# Design review: a minibinder against an Anaerolineaceae GrpB family protein

The surface covered by the binder lay mostly near the N-terminus of the target, a GrpB family protein from Anaerolineaceae. It comprised a helix, the exposed edge of the neighboring β-strand and the hydrophobic seam between them, with arginines from a later helix at one end. The 93-residue minibinder laid its first strand along that edge and its first helix against the target's helix.

Target sequence: MLVADAAIGIILEELTEVWIEHIGSTAVPGLAGSGIIDLMLISSPDQIEPVQKALDRLGFQQPHPNDPLSSTPLVRVASMPYEGKSYLINLYIVDKDSPRVNQFRTFRDRLRLDPAFRSAYQDLKRSFFARGSLSPSEYTRVKSEFIQRALS

Starting binder: DERRRRRLRRAFARLYRLAKRYVRENYGDEFSLDSVRVSNSGELRVEFAKPDGSTYISAVIEYDIDTGSYSIEYYREYRDEDGNYVRELIGVR

The two are predicted to dock like this:
């Protein structure tokens, strides 16, 4: 969790007029996970381009074309060293009026509040890791199905 | 004008770290960072959540870029047994 705190501190050195939330499974203390940090950055539509430029100056990059995230709009990725390890950060830039804001919040809040949903997600991740490597499309499909169930 | 924005951003980065320190020292690892909101008007809000999302600690920060002075109010926020939203001042700086 301290990695997310540090990453946000760095982002605040370049940006104001934004709302940043820790989302995804790393926003749920005690939940086993991949170690990839998911952050949502909410801004008004007219600030999205300046936000992207600021993130580029900080060293965030567009996802590699082969990454499943490359099909996700307005996402930036970074690798951040912390206490001798390297952590991956996915930063989702979201228009404040986008339904994605509530989708990200609902998923995180269900992981926090619903033990059965949390256990189901952990079982899914264990099966994912037990297979060794999955194709990018298979990973995306599995995760999307689970997020869709959280929205229903 | 860019000089003002840079000073504001630098101040917010410092105040953000101060709020994290206060919550860590007073509540330990019970709360983790949930969200940060910053504005060009000198307002910064940092929210920390319990693992189950039932309780938040909010640091509500105002920074006056012209004087360099600031204030921080710390709140505990939760819903009671009847579902009513409760916001309780627990600290100031």
């Amino acid at each position: 969790m301290l990695v997310a705190d540090a990453a946000i501190g760095i982002i605040l050195e370049e940006l104001t007029e934004v709302w940043i939330e820790h989302i995804g499974s790393t926003a749920v203390p005690g939940l086993a996970g991949s170690g990839i940090i998911d952050l949502m950055l909410i801004s008004s539509p007219d600030q999205i381009e300046p936000v992207q430029k600021a993130l580029d100056r900080l060293g965030f990059q567009q996802p590699h074309p082969n990454d499943p995230l490359s099909s996700t709009p307005l996402v930036r990725v970074a690798s951040m060293p912390y206490e001798g390890k390297s952590y991956l950060i996915n930063l989702y830039i979201v228009d404040k009026d986008s339904p994605r804001v509530n989708q990200f919040r609902t998923f995180r809040d269900r992981l926090r509040l619903d033990p059965a949903f949390r256990s189901a997600y952990q079982d899914l991740k264990r099966s994912f890791f037990a297979r060794g490597s999955l194709s990018p499309s298979e990973y995306t499909r599995v995760k999307s199905e689970f997020i869709q169930r959280a929205l229903s | 004008d860019e000089r003002r924005r840079r000073r504001l951003r630098r101040a917010f980065a410092r105040l953000y770290r101060l709020a994290k320190r206060y919550v860590r020292e007073n509540y330990g690892d019970e709360f983790s960072l949930d969200s940060v909101r910053v504005s060009n008007s000198g307002e910064l809000r940092v929210e920390f959540a319990k693992p189950d999302g039932s309780t938040y600690i909010s640091a509500v920060i105002e920074y006056d870029i012209d004087t360099g002075s600031y204030s921080i109010e710390y709140y505990r926020e939760y819903r009671d047994e009847d579902g009513n939203y409760v916001r309780e001042l627990i600290g100031v700086r």

None of these binders was made or assayed, so every structure and outcome is a prediction. Each variant was built from and compared with the incumbent, the best design at that point. Residues belong to the binder unless marked as the target's.

## The first helix and the paired strand

R24→H performed about as well in silico as the starting design, which remained the incumbent. R24, on the first helix, had rested against target L2, whereas histidine found no steady partner. V38 also lost its packing with target V18, and neither loss appeared to matter much.

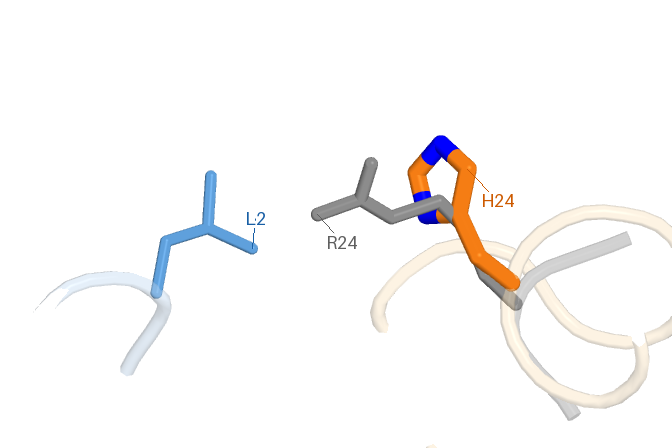
R24→H beside target L2, with the old side chain in gray, the new one in orange and the target in blue. Dashes in these pictures mark polar contacts in a single prediction; the text follows the consensus of the predictions, so the two can differ.

R24→L with V36→L underperformed in silico. V36 had occupied the middle of the paired strand, its backbone hydrogen-bonded to target I20 and its side chain against target I8 and L12. The variant could not be placed reliably on the target. Since position 24 had tolerated histidine, the larger leucine at 36 was the likelier cause, though it was not tested alone.

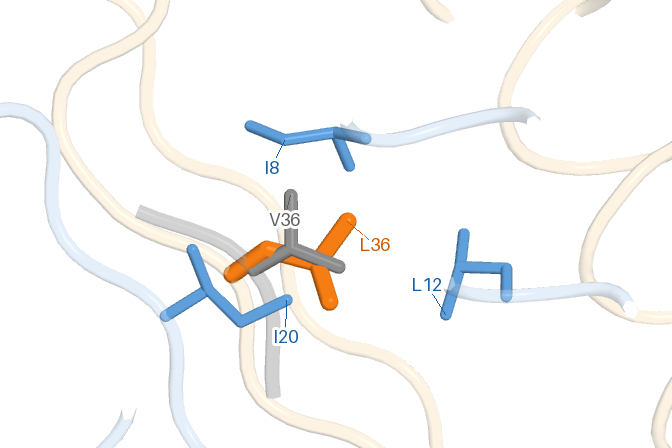
V36→L among target I8, L12 and I20.

The calculation strongly disfavored L33→Y with D34→E. L33 had packed against target D5 and I8, while D34 paired with the backbone of target H22 and formed salt bridges to target R108 and R112. No dependable binding geometry emerged. A bulky ring or a longer acid may have disturbed this end of the strand, but their effects could not be separated.

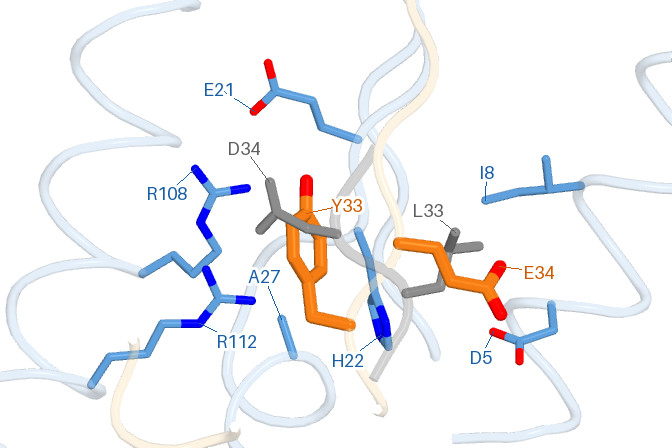
L33→Y and D34→E overlaid on the incumbent's pose, near target D5, I8, H22, R108 and R112.

Combining R9→E with V36→A gave a variant that underperformed by a wide margin. R9 had reached from the first helix to hydrogen-bond with the backbone of target E13 and lie along target E14, L15 and T16. The new complex was too uncertain to interpret. Glutamate could have been repelled by that acidic stretch, and alanine could have left the seam underfilled.

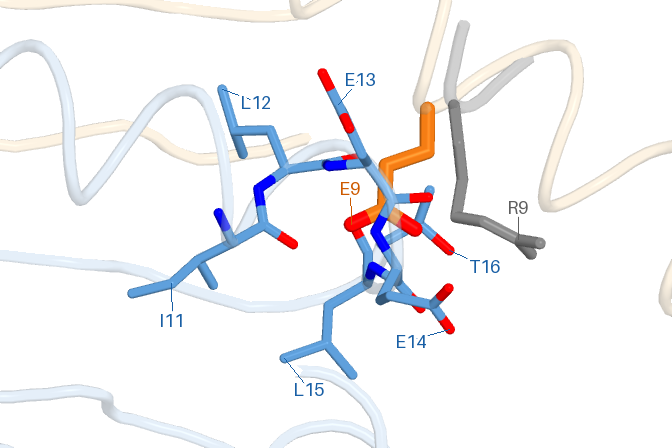
R9→E superimposed on the incumbent's pose, beside target E13, E14, L15 and T16.

V36→W was strongly disfavored by the calculation. Valine had fitted against target I8 and L12, but with tryptophan the binder had no convincing placement. The indole was probably too large to fit there while the backbone stayed paired with target I20.

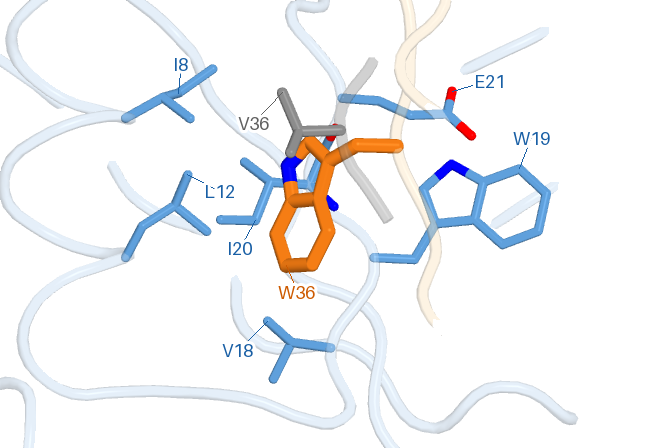
V36→W laid onto the incumbent's pose, with target I8, L12 and V18 through E21.

R24→E with D52→N came out level with the incumbent and was not retained. E24 only grazed target L2, where arginine had packed, and loop residue 52 stayed at the fringe of target R108's helix, brushing target R112 and L113 as either acid or amide. Both positions seemed peripheral.

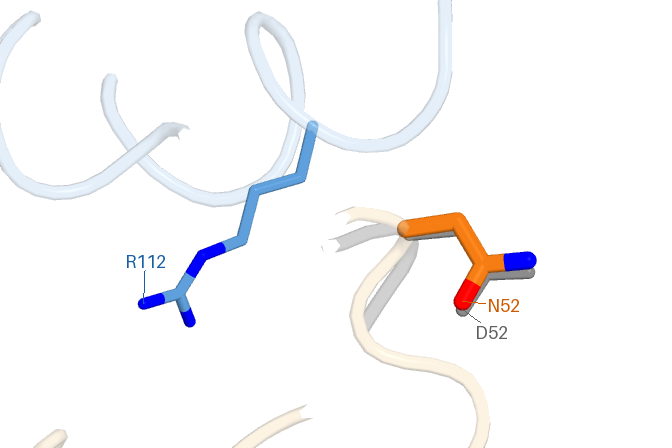
D52→N near target R112.

V36→T underperformed severely in silico. Threonine has nearly the shape of valine, yet the model no longer settled on a trustworthy complex. The likely cost was a hydroxyl facing the nonpolar target I8 and L12. Together with the earlier replacements, this suggested that the site needed both valine's size and its hydrophobicity.

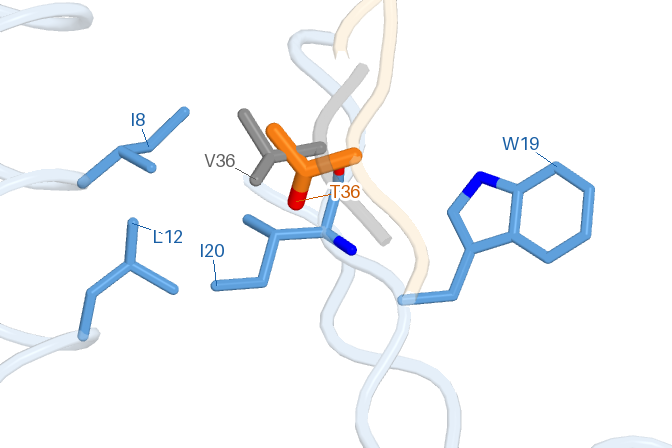
V36→T overlaid on the incumbent's pose, among target I8, L12, W19 and I20.

## The rim around target P29

The calculation was essentially indifferent to P51→L, and proline was kept. Both side chains leaned on target P29 from a binder loop, so leucine reproduced an existing nonpolar contact without reaching a new partner.

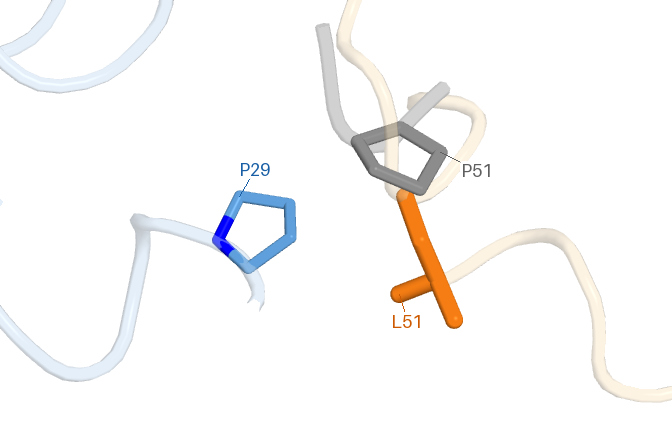
P51→L next to target P29.

S32→W roughly matched the incumbent in silico and was not carried forward. Serine, on the first strand, had scarcely reached target M1, while tryptophan lay against target M1 and P29. Covering more of this rim brought no evident benefit.

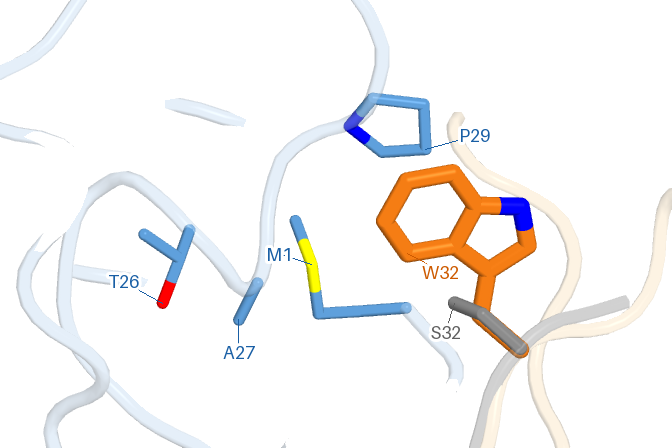
S32→W with target M1, T26, A27 and P29.

## The arginine patch and the adjoining strand

D34→N outperformed the starting design by a large margin in silico and became the incumbent. Asparagine preserved the backbone pairing with target H22 and replaced the salt bridges to target R108 and R112 with hydrogen bonds. Farther along, S39 and N40 gained backbone hydrogen bonds to target T16, V38 exchanged its backbone bond to target E17 for packing, and R9 lost contact with target L15.

A salt bridge must repay the cost of stripping water from its charges. A neutral amide of similar size may have engaged the arginines more cheaply, although the adjustments along the strand could also have contributed.

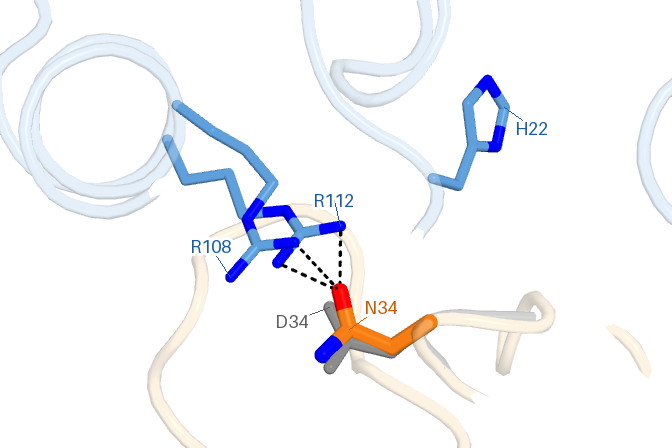
D34→N with target H22, R108 and R112.

L33→M with N34→Q underperformed the new incumbent. Methionine kept the packing against target I8 but lost target D5. Glutamine still bonded to target H22 and R112, yet merely rested against target R108. The rest of the interface reverted to its earlier pattern, giving up the backbone bonds from S39 and N40 to target T16. The longer amide may have fitted less well, but methionine could equally have been responsible.

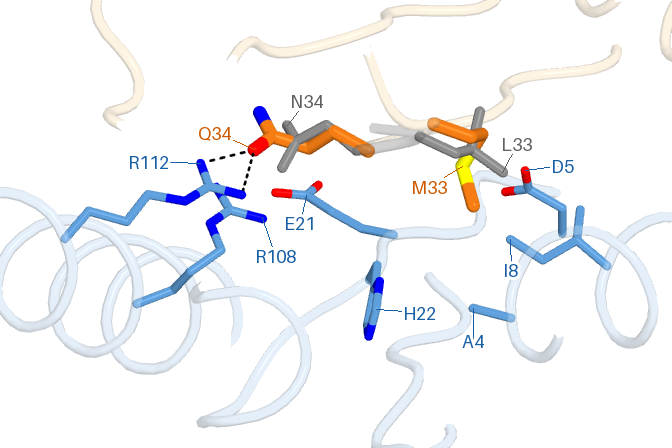
L33→M and N34→Q near target D5, I8, H22, R108 and R112.

K20→Y together with V36→M was heavily disfavored by the calculation. Lysine had only skimmed target D5, whereas tyrosine hydrogen-bonded to it and also packed against target L2. Methionine kept valine's contacts and added packing with target I20. However, F12 lost target T16, L33 lost target D5, and the hydrogen bond from Y16 moved from the backbone of target D5 to its side chain. The larger residues may have gained their contacts at the expense of the surrounding fit.

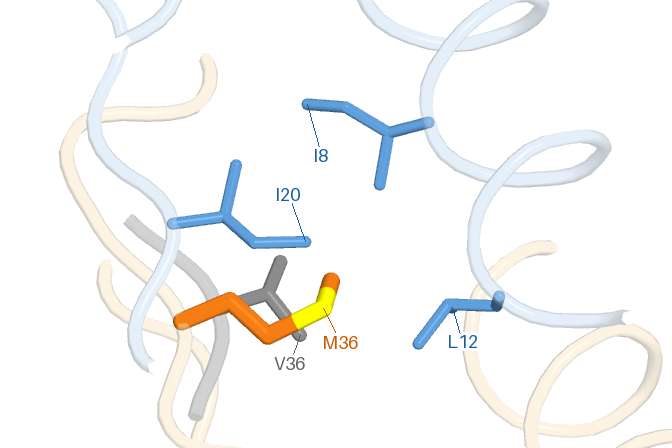
V36→M against target I8, L12 and I20.

The variant carrying R5→E and S35→E greatly underperformed in silico. R5 had lain at the edge of target T16 and S35 against target E21, but neither glutamate held a steady contact. The binder shifted, losing the hydrogen bond from N34 to target R108 and the packing of F12 and V38 with target T16 and E17, respectively. Repulsion between E35 and target E21 was a plausible cause, though neither mutation was isolated.

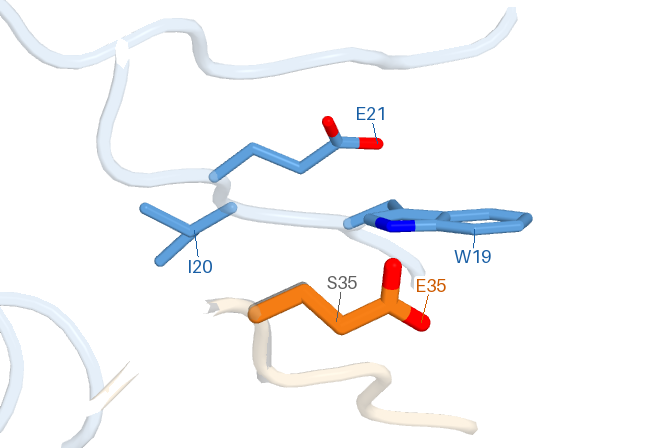
S35→E opposite target W19, I20 and E21.

The calculation disfavored A49→E by a wide margin. Alanine, on the second strand, had hardly met target R112, and glutamate formed a salt bridge with it. Meanwhile S39 and N40 lost their backbone bonds to target T16, and R9 and V38 returned to their starting contacts. As at position 34, an acid beside the arginines may have cost more than its salt bridge returned.

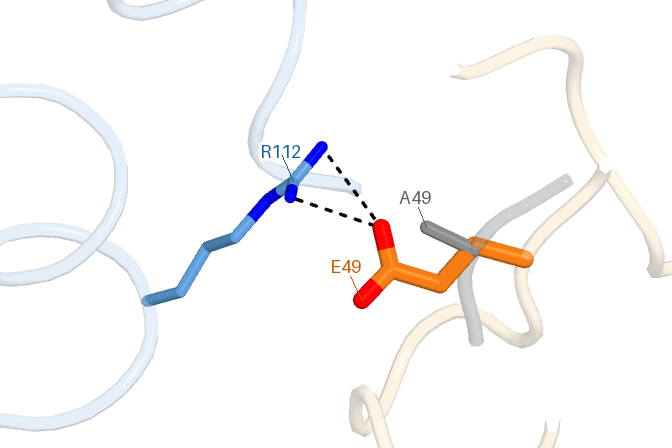
A49→E facing target R112.

## Along the strand edge and its flanks

R37→K was neither favored nor disfavored to any real degree, so arginine stayed. Either long, basic side chain could lie against target W19. L8 picked up a contact with target T16, with no apparent effect.

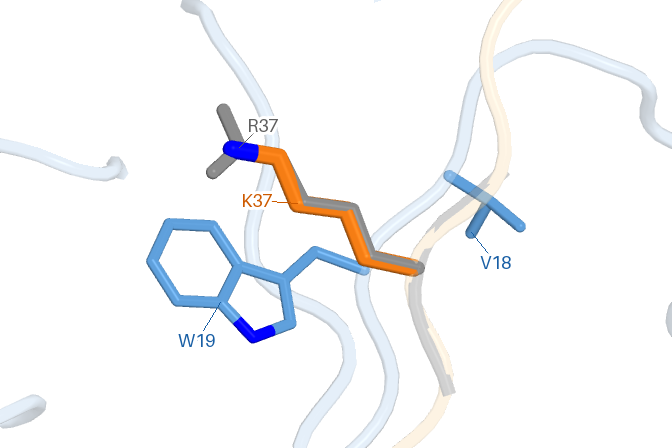
R37→K beside target V18 and W19.

S32→Q with A49→E sharply underperformed the incumbent in silico. Glutamine packed against target M1, where serine had only brushed target L2, and E49 again bridged to target R112. Among other rearrangements, N34 lost its hydrogen bond to target R108 and S39 its backbone bond to target T16. A49→E had been enough for a large setback alone, and glutamine did not rescue it.

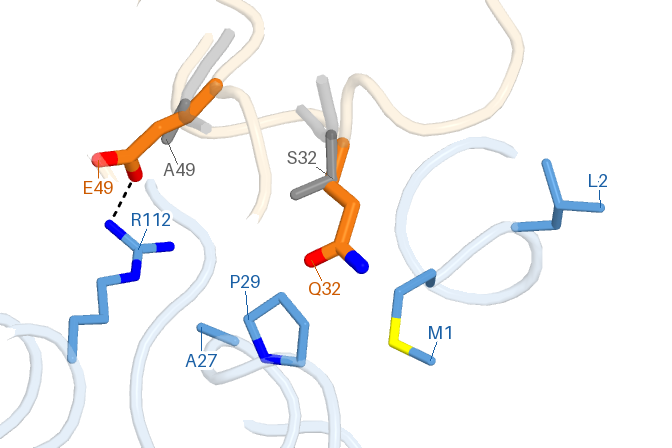
S32→Q and A49→E with target M1, L2, A27, P29 and R112.

L33→I with V38→T was favored by the calculation and became the incumbent, retaining N34. Isoleucine kept target D5 and I8, reached target A4 and added a backbone hydrogen bond to target H22. Threonine held the pairing and packing with target V18, gave up valine's packing with target L12, T16 and E17, and hydrogen-bonded to the backbone of target T16 and V18.

Nearby, L8 gained contact with target T16, and N40 bonded to target E17 through its side chain instead of its backbone. The backbone bonds from S39 and N40 to target T16 disappeared, so they were evidently not essential. Threonine may have suited position 38, unlike 36, because its hydroxyl found partners, but neither mutation could be credited alone.

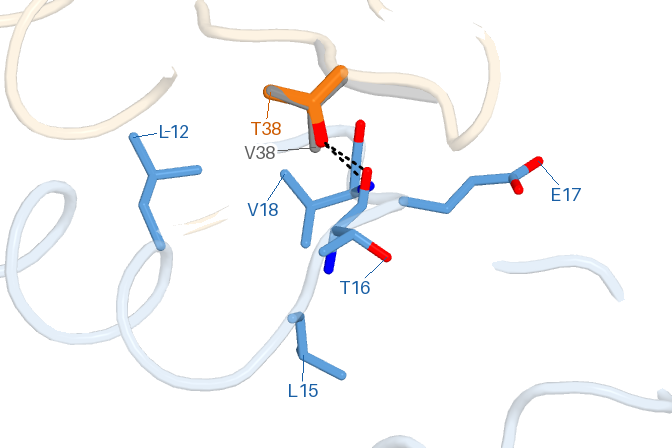
V38→T among target L12 and L15 through V18.

## The interface as a whole

The best design carried L33→I, D34→N and V38→T. It far outperformed the starting binder in silico, and its interface was predicted with confidence.

Final binder: DERRRRRLRRAFARLYRLAKRYVRENYGDEFSINSVRTSNSGELRVEFAKPDGSTYISAVIEYDIDTGSYSIEYYREYRDEDGNYVRELIGVR

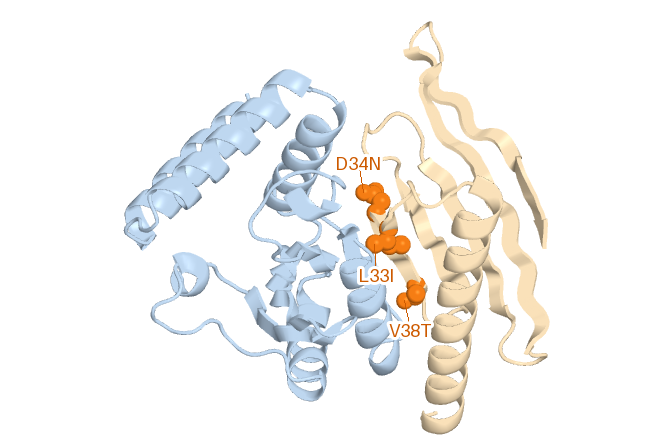
The final complex, with the target in pale blue, the binder in pale orange and the side chains changed from the start as orange spheres.

The predictions favored a binder whose strand, from positions 33 to 38, paired with target V18, I20 and H22. Position 36 called for a compact, nonpolar valine against target I8 and L12, and every variant that replaced it underperformed. Position 34 did best with a short, neutral amide facing target R108 and R112. A branched aliphatic residue at 33 and a small hydrogen-bonding one at 38 were favored as a pair, while either arginine or lysine served at 37. On the helix, R9, F12 and Y16 covered the target from D5 to T16, although their individual contributions were not tested.

The changes tried at positions 24, 32, 51 and 52 offered no gain. The calculations argued against bulk or polarity at 36, against acids at 34 and 49 despite their salt bridges, and, less certainly, against acids facing target E13, E14 or E21. They favored close fit along the paired strand over simply adding contacts.